# Side-chain changes in an antibody Fv modeled against HypC

The target was the hydrogenase assembly protein HypC from Candidatus Gottesmanbacteria.

Target sequence: MCFSIPAKIIAINGSSALIEGGKSVKIGKDLKVKKGEYLRVVGSVAVEKLSKTEGLKIRKLLKSLNN

Starting Fv, with each chain numbered sequentially: VH: QVQLQESGPGLVKPSETLSLTCTVSGGSINITNYTWGWIRQPPGKGLEWIGSIYAPGYPEYNPSLKSRVTISVDTSKNQFSLKMNSMTAADTAVYYCARILYKYDSSSRGGLSSFFDYWGQGTLVTVSS VL: QSALTQPPSVSGAPGQRVAISCTGSSANSDYFEFVHWYQQLPRTAPKLLIYGDSKRPSGVPDRFSGSQSGTSASLVITGLQPEDEADYFCQSEDDFRDVYVFGTGTKVTVL

Co-folded model of the target and the binder:
Amino acid sequence: MCFSIPAKIIAINGSSALIEGGKSVKIGKDLKVKKGEYLRVVGSVAVEKLSKTEGLKIRKLLKSLNN
Amino acid sequence: QVQLQESGPGLVKPSETLSLTCTVSGGSINITNYTWGWIRQPPGKGLEWIGSIYAPGYPEYNPSLKSRVTISVDTSKNQFSLKMNSMTAADTAVYYCARILYKYDSSSRGGLSSFFDYWGQGTLVTVSS
Amino acid sequence: QSALTQPPSVSGAPGQRVAISCTGSSANSDYFEFVHWYQQLPRTAPKLLIYGDSKRPSGVPDRFSGSQSGTSASLVITGLQPEDEADYFCQSEDDFRDVYVFGTGTKVTVL
Repeated sequence: MCFSIPAKIIAINGSSALIEGGKSVKIGKDLKVKKGEYLRVVGSVAVEKLSKTEGLKIRKLLKSLNN
Repeated sequence: QVQLQESGPGLVKPSETLSLTCTVSGGSINITNYTWGWIRQPPGKGLEWIGSIYAPGYPEYNPSLKSRVTISVDTSKNQFSLKMNSMTAADTAVYYCARILYKYDSSSRGGLSSFFDYWGQGTLVTVSS
Repeated sequence: QSALTQPPSVSGAPGQRVAISCTGSSANSDYFEFVHWYQQLPRTAPKLLIYGDSKRPSGVPDRFSGSQSGTSASLVITGLQPEDEADYFCQSEDDFRDVYVFGTGTKVTVL
């Protein structure tokens, strides 16, 4: 399954980020990110940056969709 | 089956530094979807998460303890370690190491859960003069 | 203070049903996603019993079940057996404060 749930950035290493759970993803040079912000990921590529508040709201929404 | 074992001194003097090591066997510490954690339990009381570490060497700490805790990993020895400075009698507890599994639930609520799936047997650390 | 409150004790006779609640505090309840449960037999390490609110690891009998609704979770033991006498802890992730939080613990006594 593609990783579509926003995930917290644990560490940044050049053009890559480690996200919670230990997966490494590619980030584009135009996507400026910080540790503790959230990423939406498709495959192994970050496609969207989110604030912590935005990321947590989306995670809560996604959790409720199959209830 | 993965097994975890704590090692270190059982007695620490006040103001000194606690140093514990957790040895992982039956599987590699350097795997994705897991982190490696330390938890403590004062005698007759509840459980407190101290901190955890990703195998590449990225720790996370309980904010209440962060100023005096360091967690490190040595993947070549399949071990991770805890150092806790400025020990006091209030730090007397059983100290556990544990593996934390991160699990994505693709079939239901679209969430990321994380929980402690394997624990060491624990080691009692007493702080006394 | 602990953000997950459990009753200090519950008891039942062999064969009976007991339930243990795990309730988030009003200050933290909006950020807990899942609740997990651990069994701690006397003088032993905790052992994972339930994860992801309701899922049982291999080897855990189906008389143990979990559920979650809102800020509250429940562990139910049916067909209570003497070996179920232990301490039980819930645990969750506070994603806003970036901490793992354990419940206050419940002692189950088999009469």

All structures and binding outcomes were computed predictions, not measurements.

## The Gly21 turn and the target's lysines

The first design combined heavy Tyr54Ser, Tyr104Glu and Ser108Asp with light Asp98Glu. Heavy Tyr54 had covered target Ile10, Leu18, Gly21 and Gly22 and hydrogen-bonded to the Gly21 backbone. Heavy Tyr104 had touched target Ile5, heavy Ser108 had grazed target Asn66, and light Asp98 had formed salt bridges with target Lys8 and Lys52.

The combined change was predicted to hurt binding severely. The pose shifted, heavy Ser54 and Asp108 made no lasting contact, and light Glu98 bridged only to target Lys52, although heavy Glu104 still met target Ile5. Losing the ring at heavy 54 was a plausible contributor.

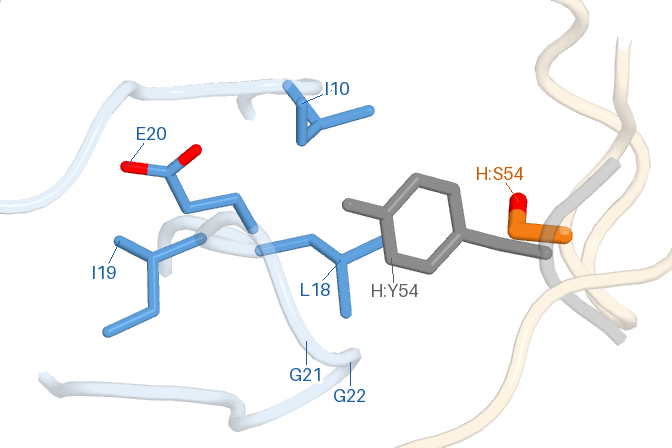
Heavy Tyr54Ser beside target Ile10, Leu18 and Gly21, with the old side chain gray, the new one orange and target residues blue. Here and below, any dashes link polar atoms that lie close in one sampled model; the text counts only contacts that most of the models share.

Heavy Tyr102Asn, Ser106Phe and Arg109Ile were tried with light Asp98Gln, which removed the charge facing target Lys8 and Lys52. Heavy Tyr102 had rested on target Gly21, heavy Ser106 had lacked a regular partner, and heavy Arg109 had met target Lys63 through packing and a backbone hydrogen bond.

Of the two, the working design, still the starting Fv, was the better predicted binder. Heavy Phe106 spread over target Ile5, Pro6, Ala7, Ile19 and Glu20, heavy Ile109 reached target Leu62 and Asn66, and heavy Asn102 stayed on target Gly21. However, the salt bridges at light 98 disappeared, as did one between light Glu33 and target Arg59, perhaps outweighing the added packing.

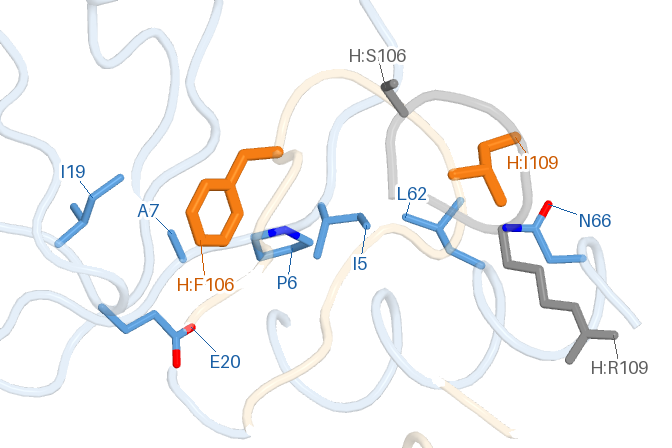
Heavy Arg109Ile and Ser106Phe near target Ile5, Glu20, Leu62 and Asn66, with the old binder overlaid on the new pose.

Another design carried heavy Tyr58Leu and Tyr102Arg with light Asp30Lys and Asp98Asn. The two tyrosines had lain against target Ala11 and Leu18, and target Gly21, respectively. Light Asp30 had brushed target Lys60, while light Asp98 had paired with target Lys8 and Lys52.

These mutations appeared to impair predicted binding greatly. No reliable pose emerged, so contacts could not explain the result, although a more positive binder might suit these lysines poorly.

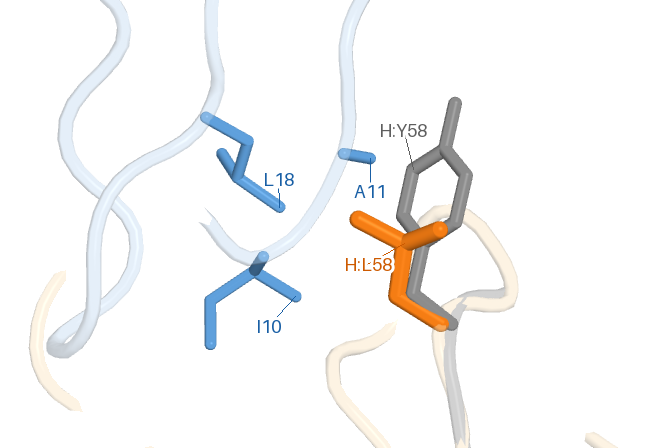
Heavy Tyr58Leu near target Ile10, Ala11 and Leu18, with the variant overlaid on the earlier pose.

## Heavy CDR3 and the Ile5 patch

Heavy Ser106Tyr enlarged a residue with no consistent target contact. The modeled complex suggested essentially no change in binding. The tyrosine reached target Cys2 and Ile5, but extra packing near the N-terminus apparently offered little.

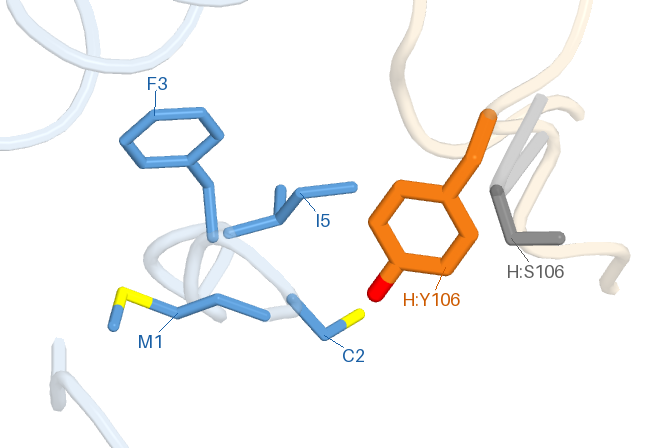
Heavy Ser106Tyr with target Met1, Cys2, Phe3 and Ile5.

Heavy Tyr104Ile replaced the ring lying on target Ile5 with a branched side chain. Predicted binding was preserved in this mutant. The isoleucine only skimmed target Ile5, while heavy Arg109 moved its packing from target Lys63 to Asn66 and light Phe34 met target Lys63. The ring's contact was probably minor or compensated.

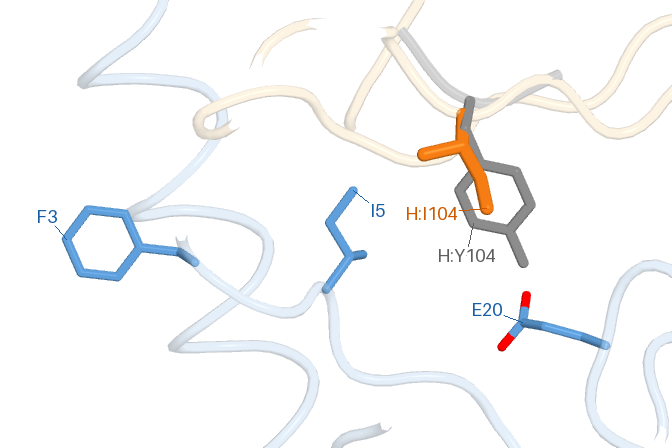
Heavy Tyr104Ile with target Phe3, Ile5 and Glu20.

Heavy Leu112Tyr altered a residue that had leaned on target Glu20. The change was neutral for predicted binding. The tyrosine met target Ile5 instead, and light Glu33 gained packing against target Lys63, suggesting an even trade. None of these three mutations was retained.

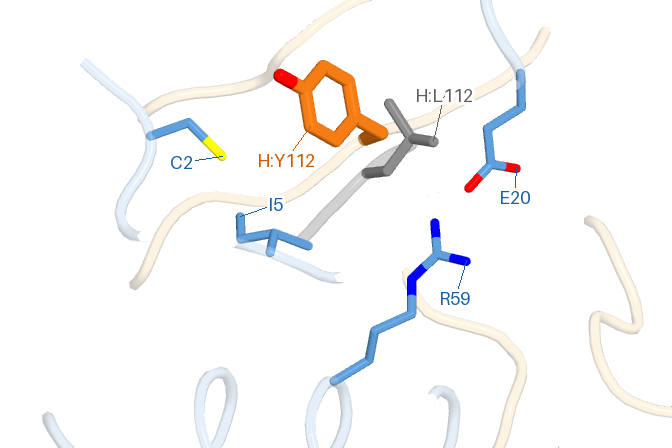
Heavy Leu112Tyr with target Cys2, Ile5, Glu20 and Arg59.

## The C-terminal helix and the glycine pair

Heavy Arg109Phe put an aromatic ring where arginine had contacted target Lys63. Compared with the working design, the variant was the better predicted binder, and it took over that role. Heavy Phe109 lay against target Leu62, Leu65 and Asn66, and its backbone and that of heavy Gly110 hydrogen-bonded to Asn66. Target Lys63 gained packing from light Phe34 and a salt bridge from light Asp53. The helix's leucines probably suited a broad nonpolar ring better than a charge. The earlier isoleucine had not reached target Leu65, though its companion mutations prevented a fair comparison.

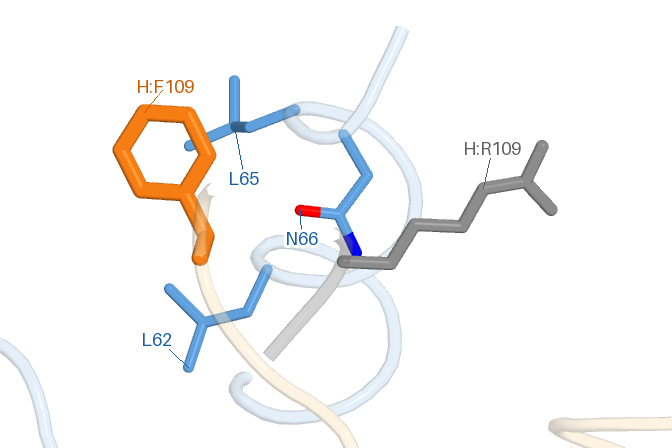
Heavy Arg109Phe with target Leu62, Leu65 and Asn66, the old binder overlaid on the new pose.

On that background, heavy Tyr54Asn replaced the ring spanning target Ile10, Leu18, Gly21 and Gly22. It appeared to impair modeled binding severely. Asparagine scarcely reached target Ile10 and Leu18, the hydrogen bond to target Gly21 vanished, and light Asp30 lost a salt bridge to target Lys60. Like serine, asparagine was probably too small and polar to cover this patch, and tyrosine was kept.

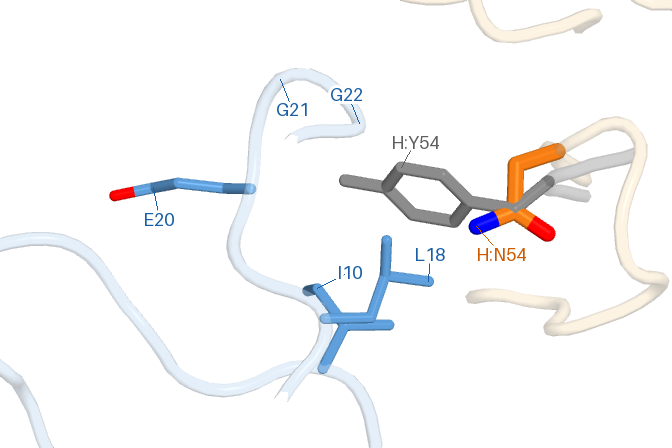
Heavy Tyr54Asn with target Ile10, Leu18, Gly21 and Gly22.

Heavy Thr32Ile, Asn33Gly, Ser108Leu and Ser113Leu were introduced together. Heavy Thr32 had grazed target Gly21 and Gly22, and heavy Asn33 had shared a backbone hydrogen bond with target Gly21. Heavy Ser108 had brushed target Asn66, while heavy Ser113 had no stable contact.

The modeled complex suggested tighter binding, and all four mutations entered the working design. Heavy Ile32 settled on target Gly22, heavy Gly33 kept the backbone bond, and neither leucine added contact. Hydrogen bonds from heavy Tyr104 and Gly110 and the light Asp53 salt bridge were lost. A closer fit at the glycine pair may have helped, but the contacts explained the gain poorly, and no single mutation could be credited.

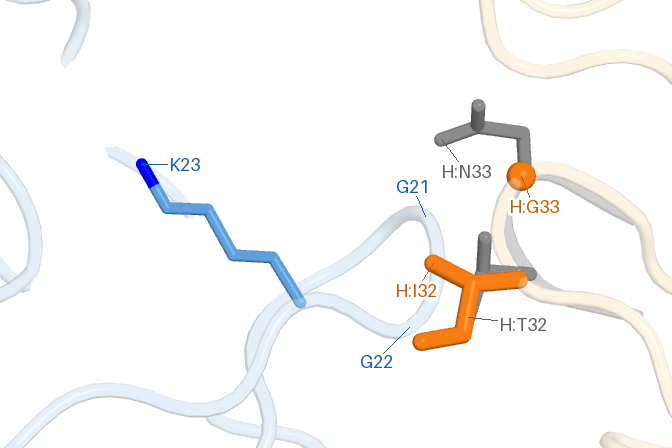
Heavy Thr32Ile and Asn33Gly with target Gly21, Gly22 and Lys23.

Heavy Gly110Arg added a long side chain where glycine had made only glancing contact with target Ile5 and Leu62. Predicted binding was diminished in this mutant. Arginine occupied target Leu62 and Asn66, while heavy Phe109 lost target Leu62 and Leu65. Displacing that ring probably cost more than new light-chain contacts with target Arg59 and Lys63 returned.

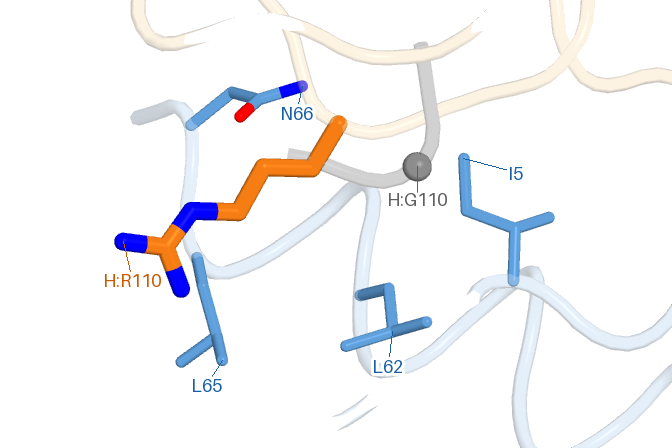
Heavy Gly110Arg with target Ile5, Leu62, Leu65 and Asn66.

## Around Glu20, Leu56 and Arg59

Heavy Tyr104Phe, Leu108Asn and Leu112Lys were combined with light Tyr31Asp. Heavy Tyr104 had touched target Ile5, heavy Leu108 had skimmed target Asn66, heavy Leu112 had contacted target Ile5 and Glu20, and light Tyr31 had covered target Leu56.

The change was predicted to hurt binding. Heavy Phe104 added target Ala7 and Glu20 to its contacts, but heavy Lys112 sat near the positive target Arg59, light Asp31 left target Leu56, and heavy Phe109 lost its packing on the helix. Repulsion and lost nonpolar contact were both plausible causes.

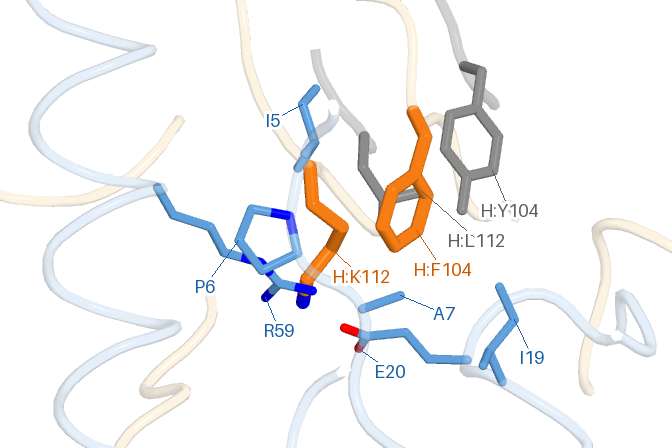
Heavy Tyr104Phe and Leu112Lys with target Ile5, Ala7, Glu20 and Arg59.

Light Asp95Phe replaced a residue that had touched target Leu56 and formed a salt bridge with target Arg59. Neither the variant nor the working design was clearly the better predicted binder, so aspartate stayed. The ring lay against both target residues, its backbone hydrogen-bonded to target Lys52, and light Asp53 and Gln68 engaged target Lys63. These gains may have offset the missing salt bridge and other lost light-chain contacts.

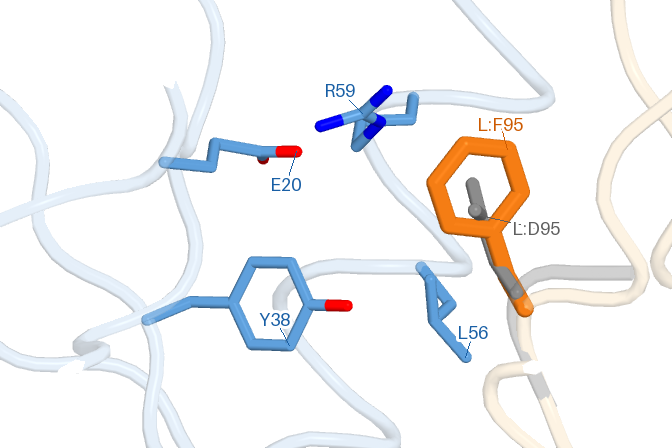
Light Asp95Phe with target Glu20, Tyr38, Leu56 and Arg59.

Heavy Tyr102Glu and Tyr104Arg accompanied light Phe34Met and Phe96Ser. Heavy Tyr102 had rested on target Glu20 and Gly21, heavy Tyr104 on target Ile5, light Phe34 on target Lys63, and light Phe96 on target Leu56.

Together they appeared to impair computed binding greatly. Heavy Glu102 hydrogen-bonded to target Gly21, and heavy Arg104 formed a salt bridge with target Glu20 but approached target Arg59. Both light positions lost their packing, and heavy Tyr54 lost its hold on target Gly21. The new polar bonds apparently could not replace the aromatic contacts.

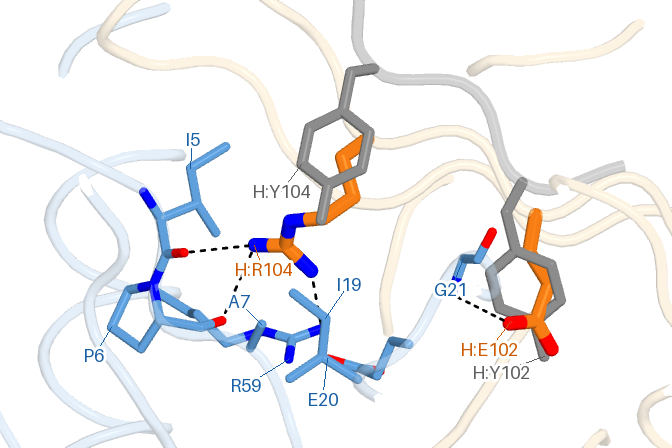
Heavy Tyr104Arg and Tyr102Glu with target Ile5, Glu20, Gly21 and Arg59.

Heavy Tyr34Ile, Tyr58Lys and Tyr102Ala were joined by light Phe96Leu. Heavy Tyr34 had grazed target Gly21, heavy Tyr58 had covered target Ala11 and Leu18, and heavy Tyr102 had met target Glu20 and Gly21. Light Phe96 had contacted target Leu56 and, through its backbone, target Lys52.

Predicted binding was sharply diminished in this mutant. It could not be placed on the target with confidence, so removal of the aromatic rings remained only a possible explanation.

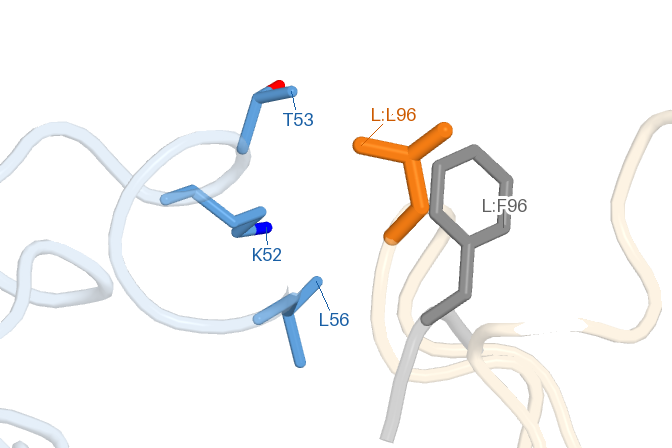
Light Phe96Leu with target Lys52, Thr53 and Leu56.

Heavy Ile32Leu moved the branch point of the side chain resting on target Gly22. The modeled complex suggested about the same binding, and isoleucine was retained. Leucine made the same contact, implying that either nonpolar shape fitted.

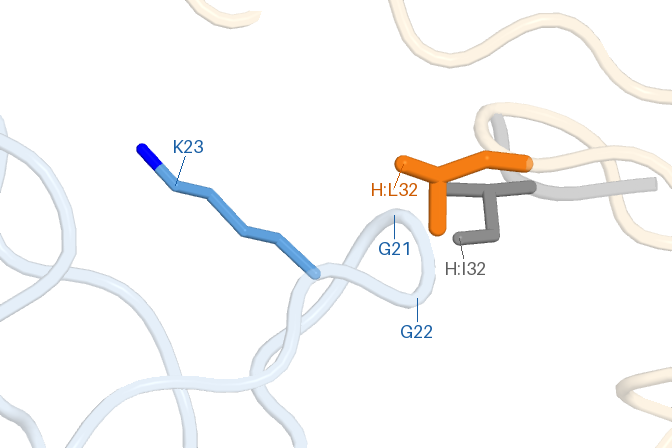
Heavy Ile32Leu with target Gly21, Gly22 and Lys23.

## The whole interface

The best design carried heavy Thr32Ile, Asn33Gly, Ser108Leu, Arg109Phe and Ser113Leu with an unchanged light chain. Its interface was modeled confidently, and it was predicted to bind far better than the starting Fv.

Its sequence: VH: QVQLQESGPGLVKPSETLSLTCTVSGGSINIIGYTWGWIRQPPGKGLEWIGSIYAPGYPEYNPSLKSRVTISVDTSKNQFSLKMNSMTAADTAVYYCARILYKYDSSLFGGLLSFFDYWGQGTLVTVSS VL: QSALTQPPSVSGAPGQRVAISCTGSSANSDYFEFVHWYQQLPRTAPKLLIYGDSKRPSGVPDRFSGSQSGTSASLVITGLQPEDEADYFCQSEDDFRDVYVFGTGTKVTVL

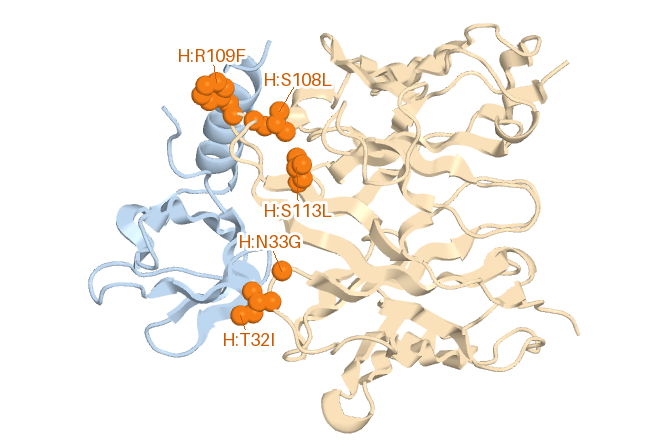
The final complex, with the target pale blue, the binder pale orange and side chains differing from the start as orange spheres.

The predictions most clearly favored two aromatic anchors: heavy Tyr54 over target Ile10, Gly21 and Gly22, and heavy Phe109 against target Leu62, Leu65 and Asn66, with glycine at heavy 110 leaving it room. They also favored heavy Ile32, Gly33, Leu108 and Leu113 as a set, with leucine acceptable at heavy 32.

Evidence from combined mutations alone supported keeping rings at heavy 58 and 102 and light 31, 34 and 96, and an aspartate at light 98 for target Lys8 and Lys52. Heavy 104, 106 and 112 and light 95 each tolerated a nonpolar or aromatic replacement without gain. The predictions disfavored small polar residues at heavy 54, a bulky arginine beside heavy Phe109 and, less certainly, positive charge near target Arg59.